A nanobody against 5-formyltetrahydrofolate cyclo-ligase

A tryptophan on a surface helix was the landmark of this site on 5-formyltetrahydrofolate cyclo-ligase from Gammaproteobacteria. Its broad indole ring lay beside two small alanines, with charged residues farther out. The binder was a 115-residue nanobody. All structures and binding changes described here were computed, and none was measured.

Target sequence: MSSRTILRNQCRTLREQLSGAERRQASLQICRRIRTSAYYWAASHLAVFWPMDSTEVDLRELLGSALRHGKRCYLPVMRSARKMVFVRYRATTELYLNDYGIPEPRYLGRDMLAPALLDLVCVPLLGFDRSGTRLGAGGGYYDRAFSFKLDESAAKPRLLGVAFANQELGGIARAPWDVPLGAIATERELIECAASRDSAQE

Starting nanobody: EVQLVESGGGLVQTGDSLRLSCAASGSDVSNDPMAWFRQAPGKQRELVARVSKSGKIDYADFAKVRFTISRDTAKQTVYLQMSSLRPEDTAVYYCAVLRILRSYWGQGTQVTVSS

Backbone model:
């Protein structure tokens, strides 16, 4: 079993240690931290994720706020060959379970947006470190979708990791194909990663 | 590049009013969203008010009733009128030009509200 697989299992266990009530409260606090940040208010095209189960951060309150604030919102849809597309979500959008039991919107080609046209992307993860390295579920969907940022790190979108605070790790070995996060939002803080500082710098 | 200079902060008493000003210079800032943020000691910087390119205004919940943002595009200046100030409003107030890749910030102006 790879060291990353062992680490993923440890992170899943840590996340499950929170009660359902604690996760719900933490999710609301995460939504508030994102909604008060410059990342959120600079963005017109926002991607979030629908929680896959009750253990994942729930961004649905943020999604509702973003729609009321006039943002164009998108959800990821997994396609064959580890390809992920981003599909427009509106207040009237109906979701249905796909073959993997994951809620996704029905969509047409015009409802898709290329990853490079997004402004801010909320990225799910199992573990993170403060340098912006994340440990995902192992499918590589976000790394593949945003691989262009490895050559154009200053290009949009901004990648914002979303996690509970107890998912922080001491350090994660970064592979050359891993796309780093610019920031990470937890219920306790908004972490600016080293390559993406938003303090009063000139 | 964009430079921002805030002014109008100071020490006031609970219930007082203050008007903050932010003068922008550099690249054409009249087309960018502009905002006021604040940061109290030990706390995360948070939105106070924002005005979009189209003139749409958004307020944080704590600011909705007591604060008013406005913009003078001819002077490239944004204002924050603060009324009924409370000790919890004590913070450094920052003006920002919001851009996706890099937002620009002023140096900040201190507002202190004594009880």
């Amino acid at each position: 079993m790879s060291s990353r697989t062992i680490l993923r299992n440890q992170c899943r266990t840590l996340r499950e240690q929170l009660s359902g009530a604690e996760r719900r409260q933490a999710s609301l606090q995460i939504c508030r931290r994102i909604r008060t940040s410059a990342y959120y208010w600079a963005a017109s095209h926002l991607a979030v994720f629908w929680p896959m189960d009750s253990t994942e951060v729930d961004l649905r309150e943020l999604l509702g706020s973003a729609l009321r604030h006039g943002k164009r919102c998108y959800l990821p849809v997994m396609r064959s060959a580890r390809k992920m597309v981003f599909v427009r979500y509106r207040a009237t959008t109906e979701l249905y379970l796909n073959d993997y039991g994951i809620p996704e919107p029905r969509y047409l080609g015009r409802d898709m947006l290329a990853p490079a046209l997004l402004d801010l992307v909320c990225v799910p993860l199992l573990g993170f470190d403060r340098s912006g390295t994340r440990l995902g579920a192992g499918g590589g969907y976000y790394d593949r979708a945003f691989s262009f940022k490895l050559d154009e790190s200053a290009a949009k979108p901004r990648l914002l990791g979303v996690a509970f605070a107890n998912q922080e790790l001491g350090g994660i070995a970064r592979a050359p194909w891993d796309v780093p996060l610019g920031a990470i939002a937890t219920e306790r803080e908004l972490i600016e990663c080293a390559a993406s500082r938003d303090s009063a710098q000139e | 590049e964009v430079q921002l200079v805030e002014s109008g902060g100071g020490l006031v008493q609970t219930g007082d009013s203050l008007r903050l000003s932010c003068a922008a210079s550099g690249s054409d800032v009249s087309n960018d969203p502009m905002a006021w943020f604040r940061q109290a000691p030990g706390k995360q910087r948070e939105l106070v008010a924002r005005v979009s390119k189209s003139g749409k205004i958004d307020y944080a919940d704590f600011a909705k009733v007591r604060f008013t943002i406005s913009r003078d595009t001819a002077k490239q200046t944004v204002y924050l009128q603060m009324s009924s100030l409370r000790p919890e409003d004590t913070a450094v107030y920052y003006c920002a030009v919001l851009r996706i890749l890099r937002s620009y910030w002023g140096q900040g102006t201190q507002v202190t509200v004594s009880s």

Numbering runs sequentially along each chain and follows no antibody scheme. At the start, the target's W41 was surrounded by the binder's L47 (framework), R50 and D58 (CDR2), and L98 (CDR3). The binder's F37 and W105 covered target A38, its Q44 hydrogen-bonded to target R33, and its I100 and L101 reached loops around target D119 and K156. Each substitution was made in the binder and compared with the current lead, at first the starting sequence.

Judged against that sequence, D58->G was predicted to diminish binding greatly. The aspartate had packed against target W41, whereas the glycine mutant could not be placed with confidence. Glycine has no side chain and loosens the backbone, and either effect may have mattered.

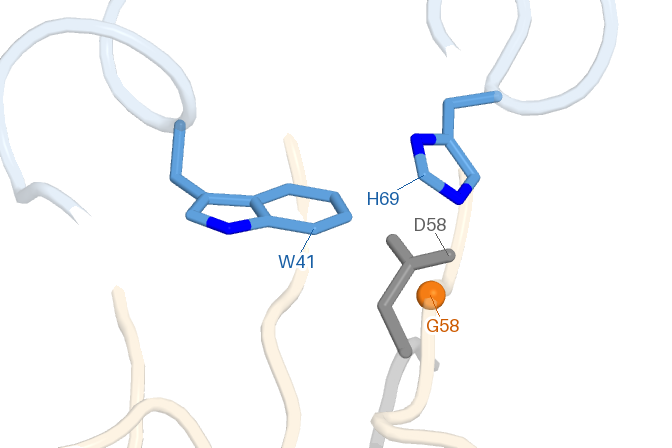
D58->G beside target W41 and H69, with the old side chain gray, the new residue orange and the target blue. Only one of the repeated predictions is pictured each time, with dashes for its possible hydrogen bonds; the discussion ignores those that don't recur across predictions.

The expectation for I100->V was stronger binding. Isoleucine had touched target D119 and K156, and valine, one carbon smaller, kept only D119. New hydrogen bonds joined binder Q44 to target T36 and the binder's L101 backbone to target R158, so the smaller residue perhaps let CDR3 settle better. This mutant became the current lead.

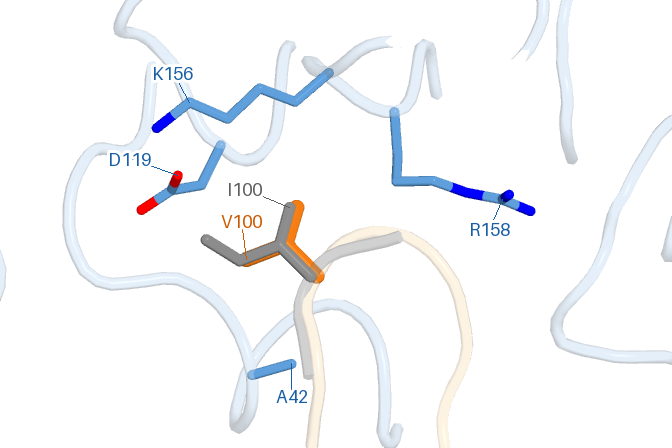
I100->V with target A42, D119, K156 and R158.

Set beside the new lead, the S103->T mutant was modelled as binding far more weakly. This CDR3 serine had only grazed target A38 and A42. With threonine no reliable pose emerged, leaving no contacts to explain the loss.

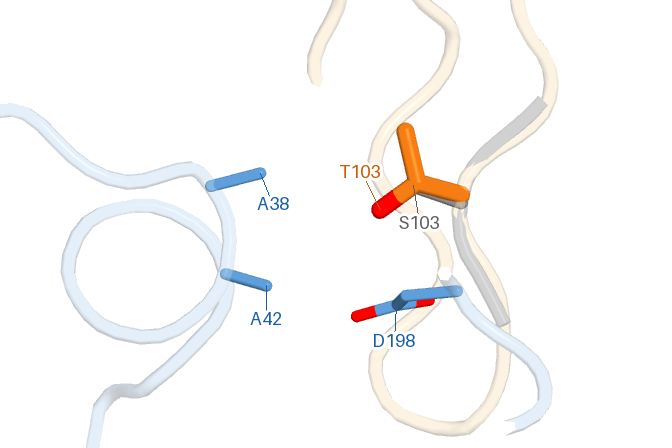
S103->T laid onto the earlier design's pose, near target A38, A42 and D198.

R99->N, also in CDR3, conferred improved binding in the prediction. Both side chains merely brushed target A42, so the contacts did not account for the gain. Removing a positive charge near target K156 and R158 may have helped. The substitution was carried forward alongside V100.

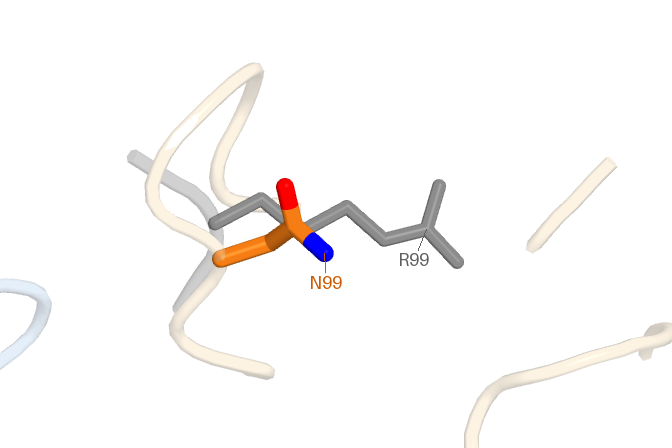
R99->N, with no target residue close enough to draw.

L101->K was expected to weaken binding sharply. Leucine had packed on target A155 and K156 while its backbone bonded to R158. In the mutant the pose shifted, the lysine met target W50 and Y89 instead, and binder Q44 lost its bond to target T36. A positive charge probably suited this basic patch less well than a hydrocarbon did.

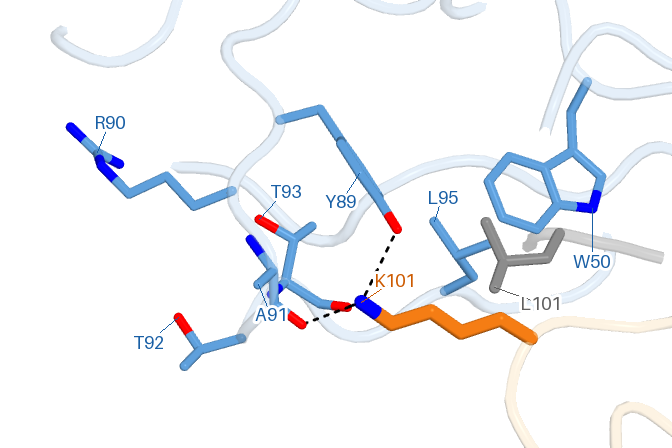
L101->K with the old binder laid onto the new pose, near target W50, Y89 and residues 90 to 93.

The D58->Y mutant bound much more weakly than the lead in the model. Tyrosine kept the contact with target W41 and added packing and a hydrogen bond to H69. However, binder F37 moved from target S37 and A38 onto W41, and binder Q44 traded its bond to the target's R33 backbone for one to R32. The bulky ring apparently gained local contacts at the expense of the wider fit.

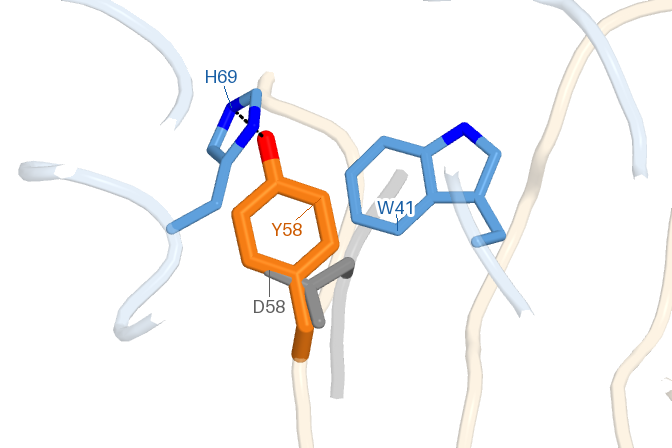
D58->Y with target W41 and H69.

Against the same lead, L98->M brought a large predicted drop in binding. Leucine had rested on target W41 and A42, but the methionine mutant had no dependable pose. Both residues are hydrophobic, which suggested that leucine's compact, branched shape mattered.

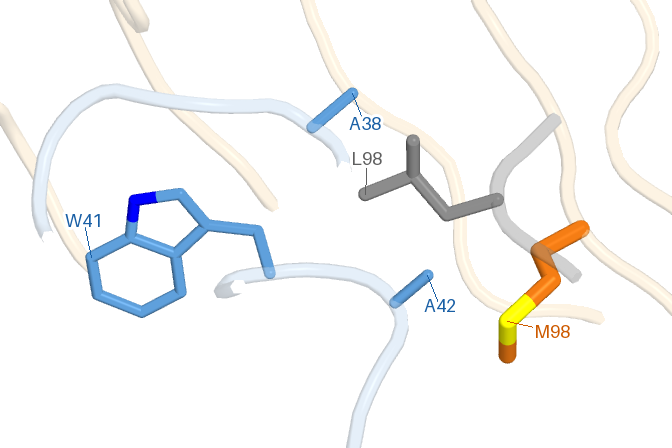
L98->M laid onto the earlier design's pose, near target A38, W41 and A42.

D58->G, now made in the lead carrying N99 and V100, was expected to weaken binding severely. Once more the aspartate's packing on target W41 gave way to an uncertain pose. The CDR3 changes had not compensated for it.

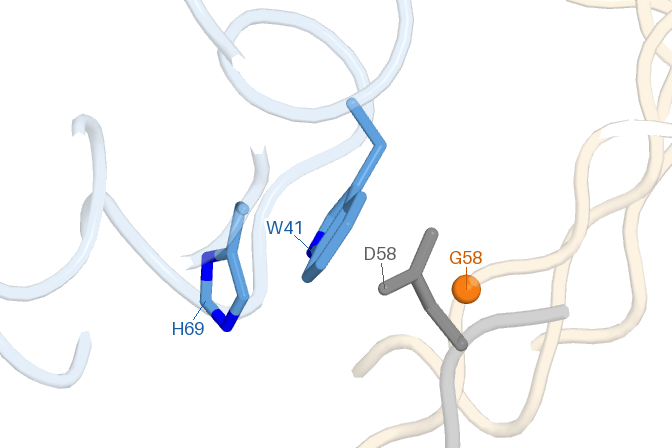
D58->G in the later background, with target W41 and H69.

S103->T was also repeated, and this mutant was computed to bind more tightly than the lead. Serine had just reached target A42, whereas threonine, with its extra methyl group, packed on A38. The backbone bond to target R158 passed from binder L101 to V100. Only R99->N distinguished this background from the earlier attempt, so the effect of threonine seemed to depend on the rest of the loop. The current lead now carried N99, V100 and T103.

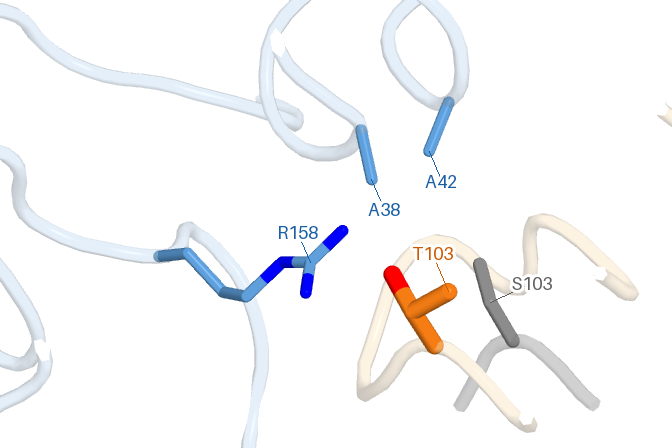
S103->T with target A38, A42 and R158.

Relative to this lead, V100->A greatly diminished predicted binding. Valine had packed on target D119 and bonded through its backbone to R158. Alanine held no lasting contact, the pose moved, and binder L101 left target A155. Given the earlier isoleucine result, the position appeared to favor an intermediate size.

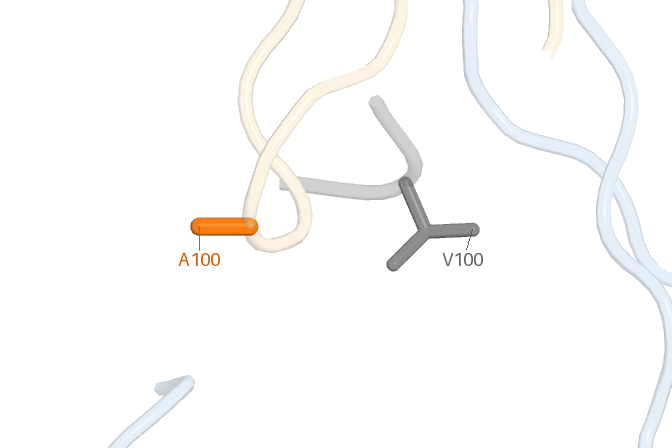
V100->A with the old binder laid onto the new pose, and no target residue close enough to draw.

R102->K was expected to leave binding about unchanged. This CDR3 arginine had skimmed target R158, and lysine skimmed R158, D198 and E202, while binder T103 gained a hydrogen bond to R158. Exchanging one long cation for another at the rim evidently mattered little, and the lead kept its arginine.

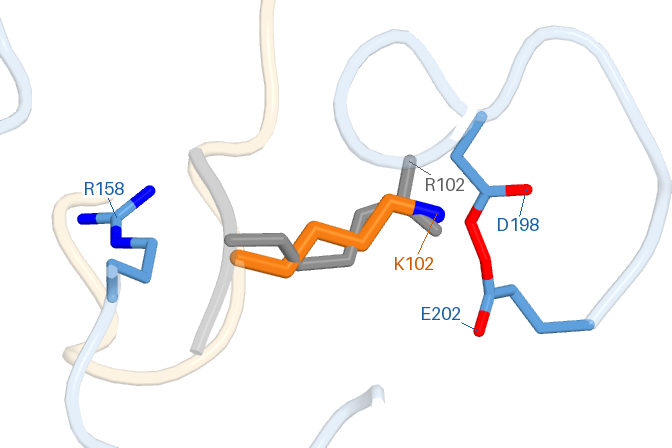
R102->K with target R158, D198 and E202.

The D58->V mutant was modelled as a weaker binder than the lead. Valine packed on target W41 just as aspartate had, so the contacts offered no explanation. Aspartate's charge or polarity may have contributed something that packing could not replace.

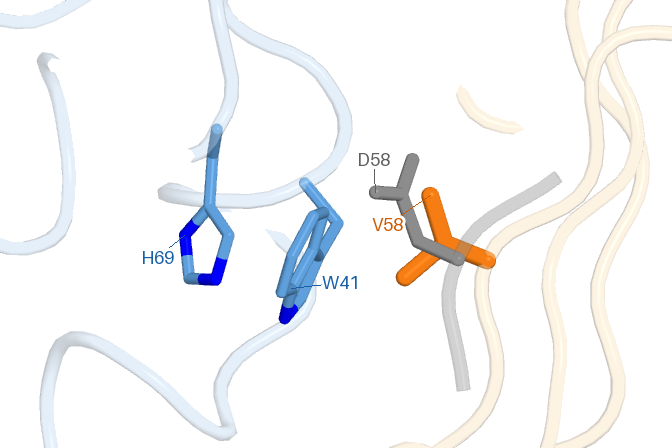
D58->V with target W41 and H69.

Compared with the lead, R102->D reduced predicted binding. Like arginine, aspartate made only glancing contact with target R158, and no salt bridge appeared despite the opposite charges. The acidic target residues D198 and E202 nearby may have favored a positive side chain, which would also fit the tolerance of lysine.

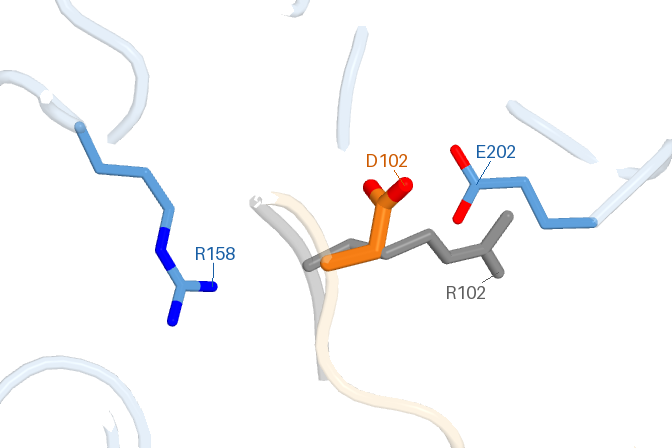
R102->D with target R158 and E202.

R50->V was expected to weaken binding greatly. The binder's arginine had both packed on target W41 and hydrogen-bonded to its backbone, and valine kept only the packing. Binder V100 lost its bond to target R158 and binder T103 left target A38, although binder Q44 and L47 gained contacts with target L190 and T36, respectively. Arginine's reach and polar tip probably helped hold the whole interface in register.

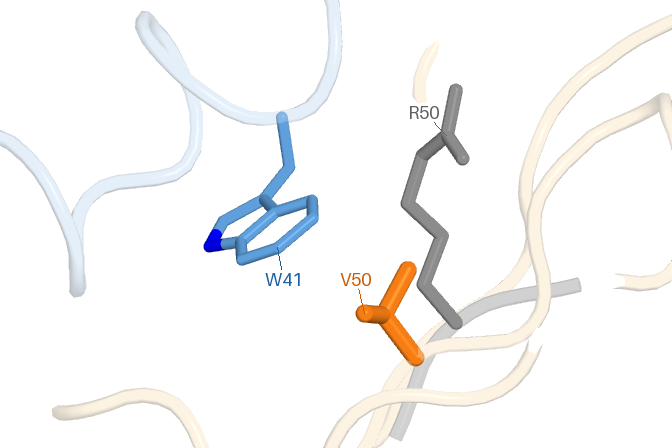
R50->V with target W41.

The N99->Y mutant bound far more weakly than the lead in the calculation. In the current lead, the asparagine's backbone bonded to target R158. The mutant adopted a different pose, with tyrosine scarcely reaching target R60. A large ring may have been incompatible with the loop shape that presented that backbone.

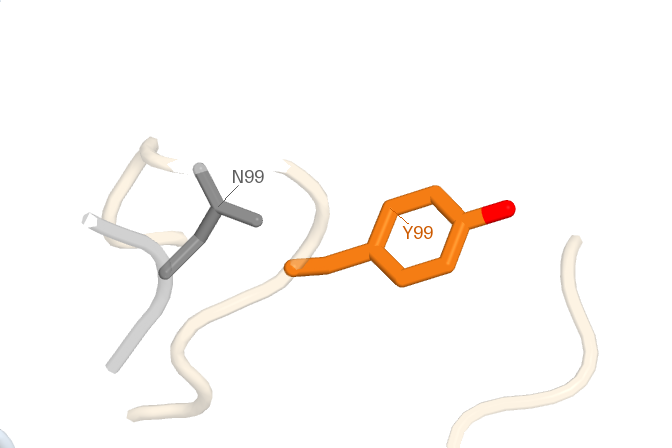
N99->Y with the old binder laid onto the new pose, and no target residue close enough to draw.

Judged against the lead, L98->H conferred much poorer predicted binding. Leucine by now covered target A38, W41 and A42, while the histidine mutant could not be positioned reliably. A flat, polar ring was presumably a poor match for this nonpolar patch, where methionine had also fared badly.

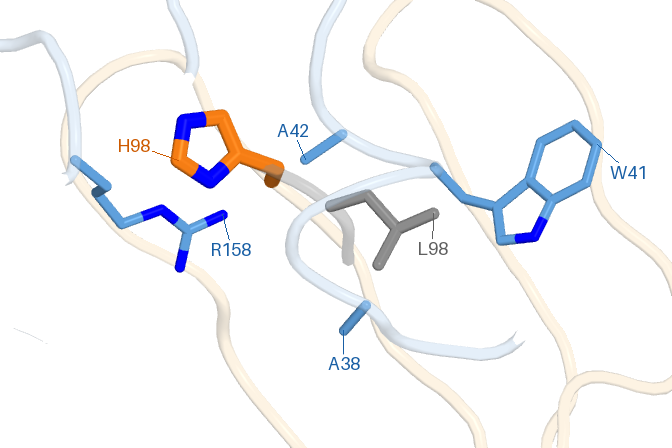
L98->H laid onto the earlier design's pose, near target A38, W41, A42 and R158.

D58->L was expected to cost a great deal of binding. Aspartate's contact with target W41 was replaced by no trustworthy pose. Leucine resembles aspartate in outline but is uncharged, which again suggested a role for the carboxylate.

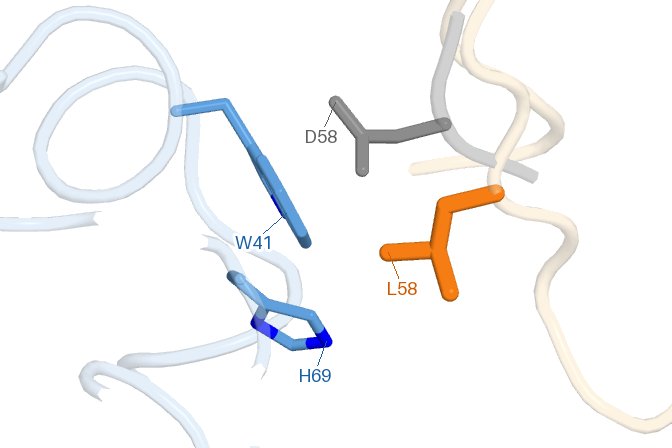
D58->L with target W41 and H69.

The V100->P mutant and the lead were predicted to bind about equally. Proline preserved both the packing on target D119 and the backbone bond to R158. Like valine, it has three side-chain carbons, consistent with a preference for that size. Valine was retained.

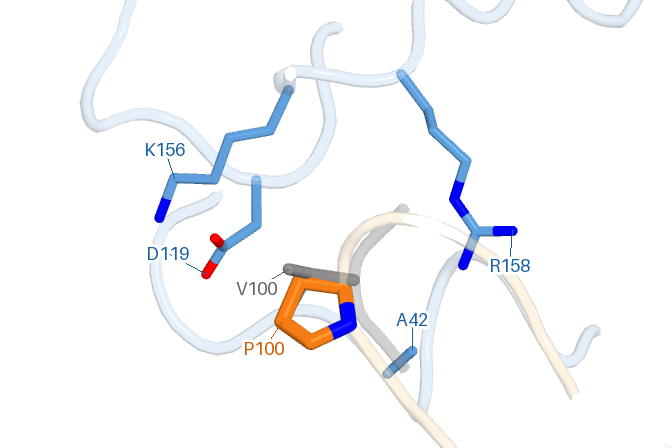
V100->P with target A42, D119, K156 and R158.

The best design overall was therefore R99->N/I100->V/S103->T, with a confidently modelled interface and predicted binding far better than at the start.

Final nanobody: EVQLVESGGGLVQTGDSLRLSCAASGSDVSNDPMAWFRQAPGKQRELVARVSKSGKIDYADFAKVRFTISRDTAKQTVYLQMSSLRPEDTAVYYCAVLNVLRTYWGQGTQVTVSS

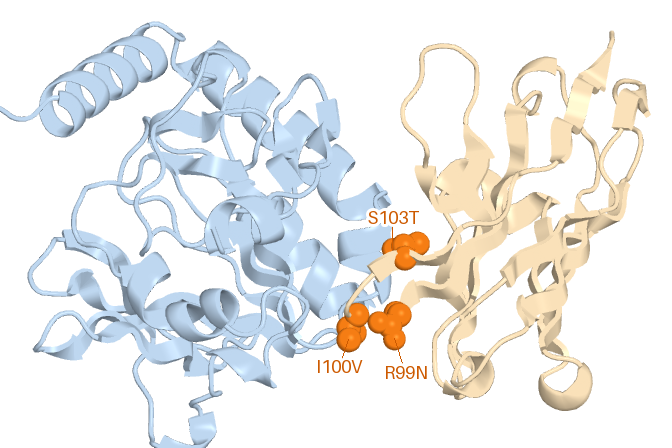
The whole final complex, with the target pale blue, the binder pale orange and the changed side chains as orange spheres.

The predictions favored a binder that enclosed target W41 with a branched hydrophobic L98, a long, hydrogen-bonding R50 and a small, acidic D58. Framework residues F37, Q44, L47 and W105 supported this core along the target's R33 to W41 stretch, though they were never varied. In CDR3, the models preferred a small polar N99 and a compact valine or proline at 100, with backbones bonding to target R158. They also favored leucine at 101 against target A155 and K156, a cation at 102, and threonine at 103 against target A38, the last only once N99 was present. They disfavored glycine, aliphatic or aromatic replacements at 58, valine at 50, methionine or histidine at 98, tyrosine at 99, alanine at 100, lysine at 101 and aspartate at 102.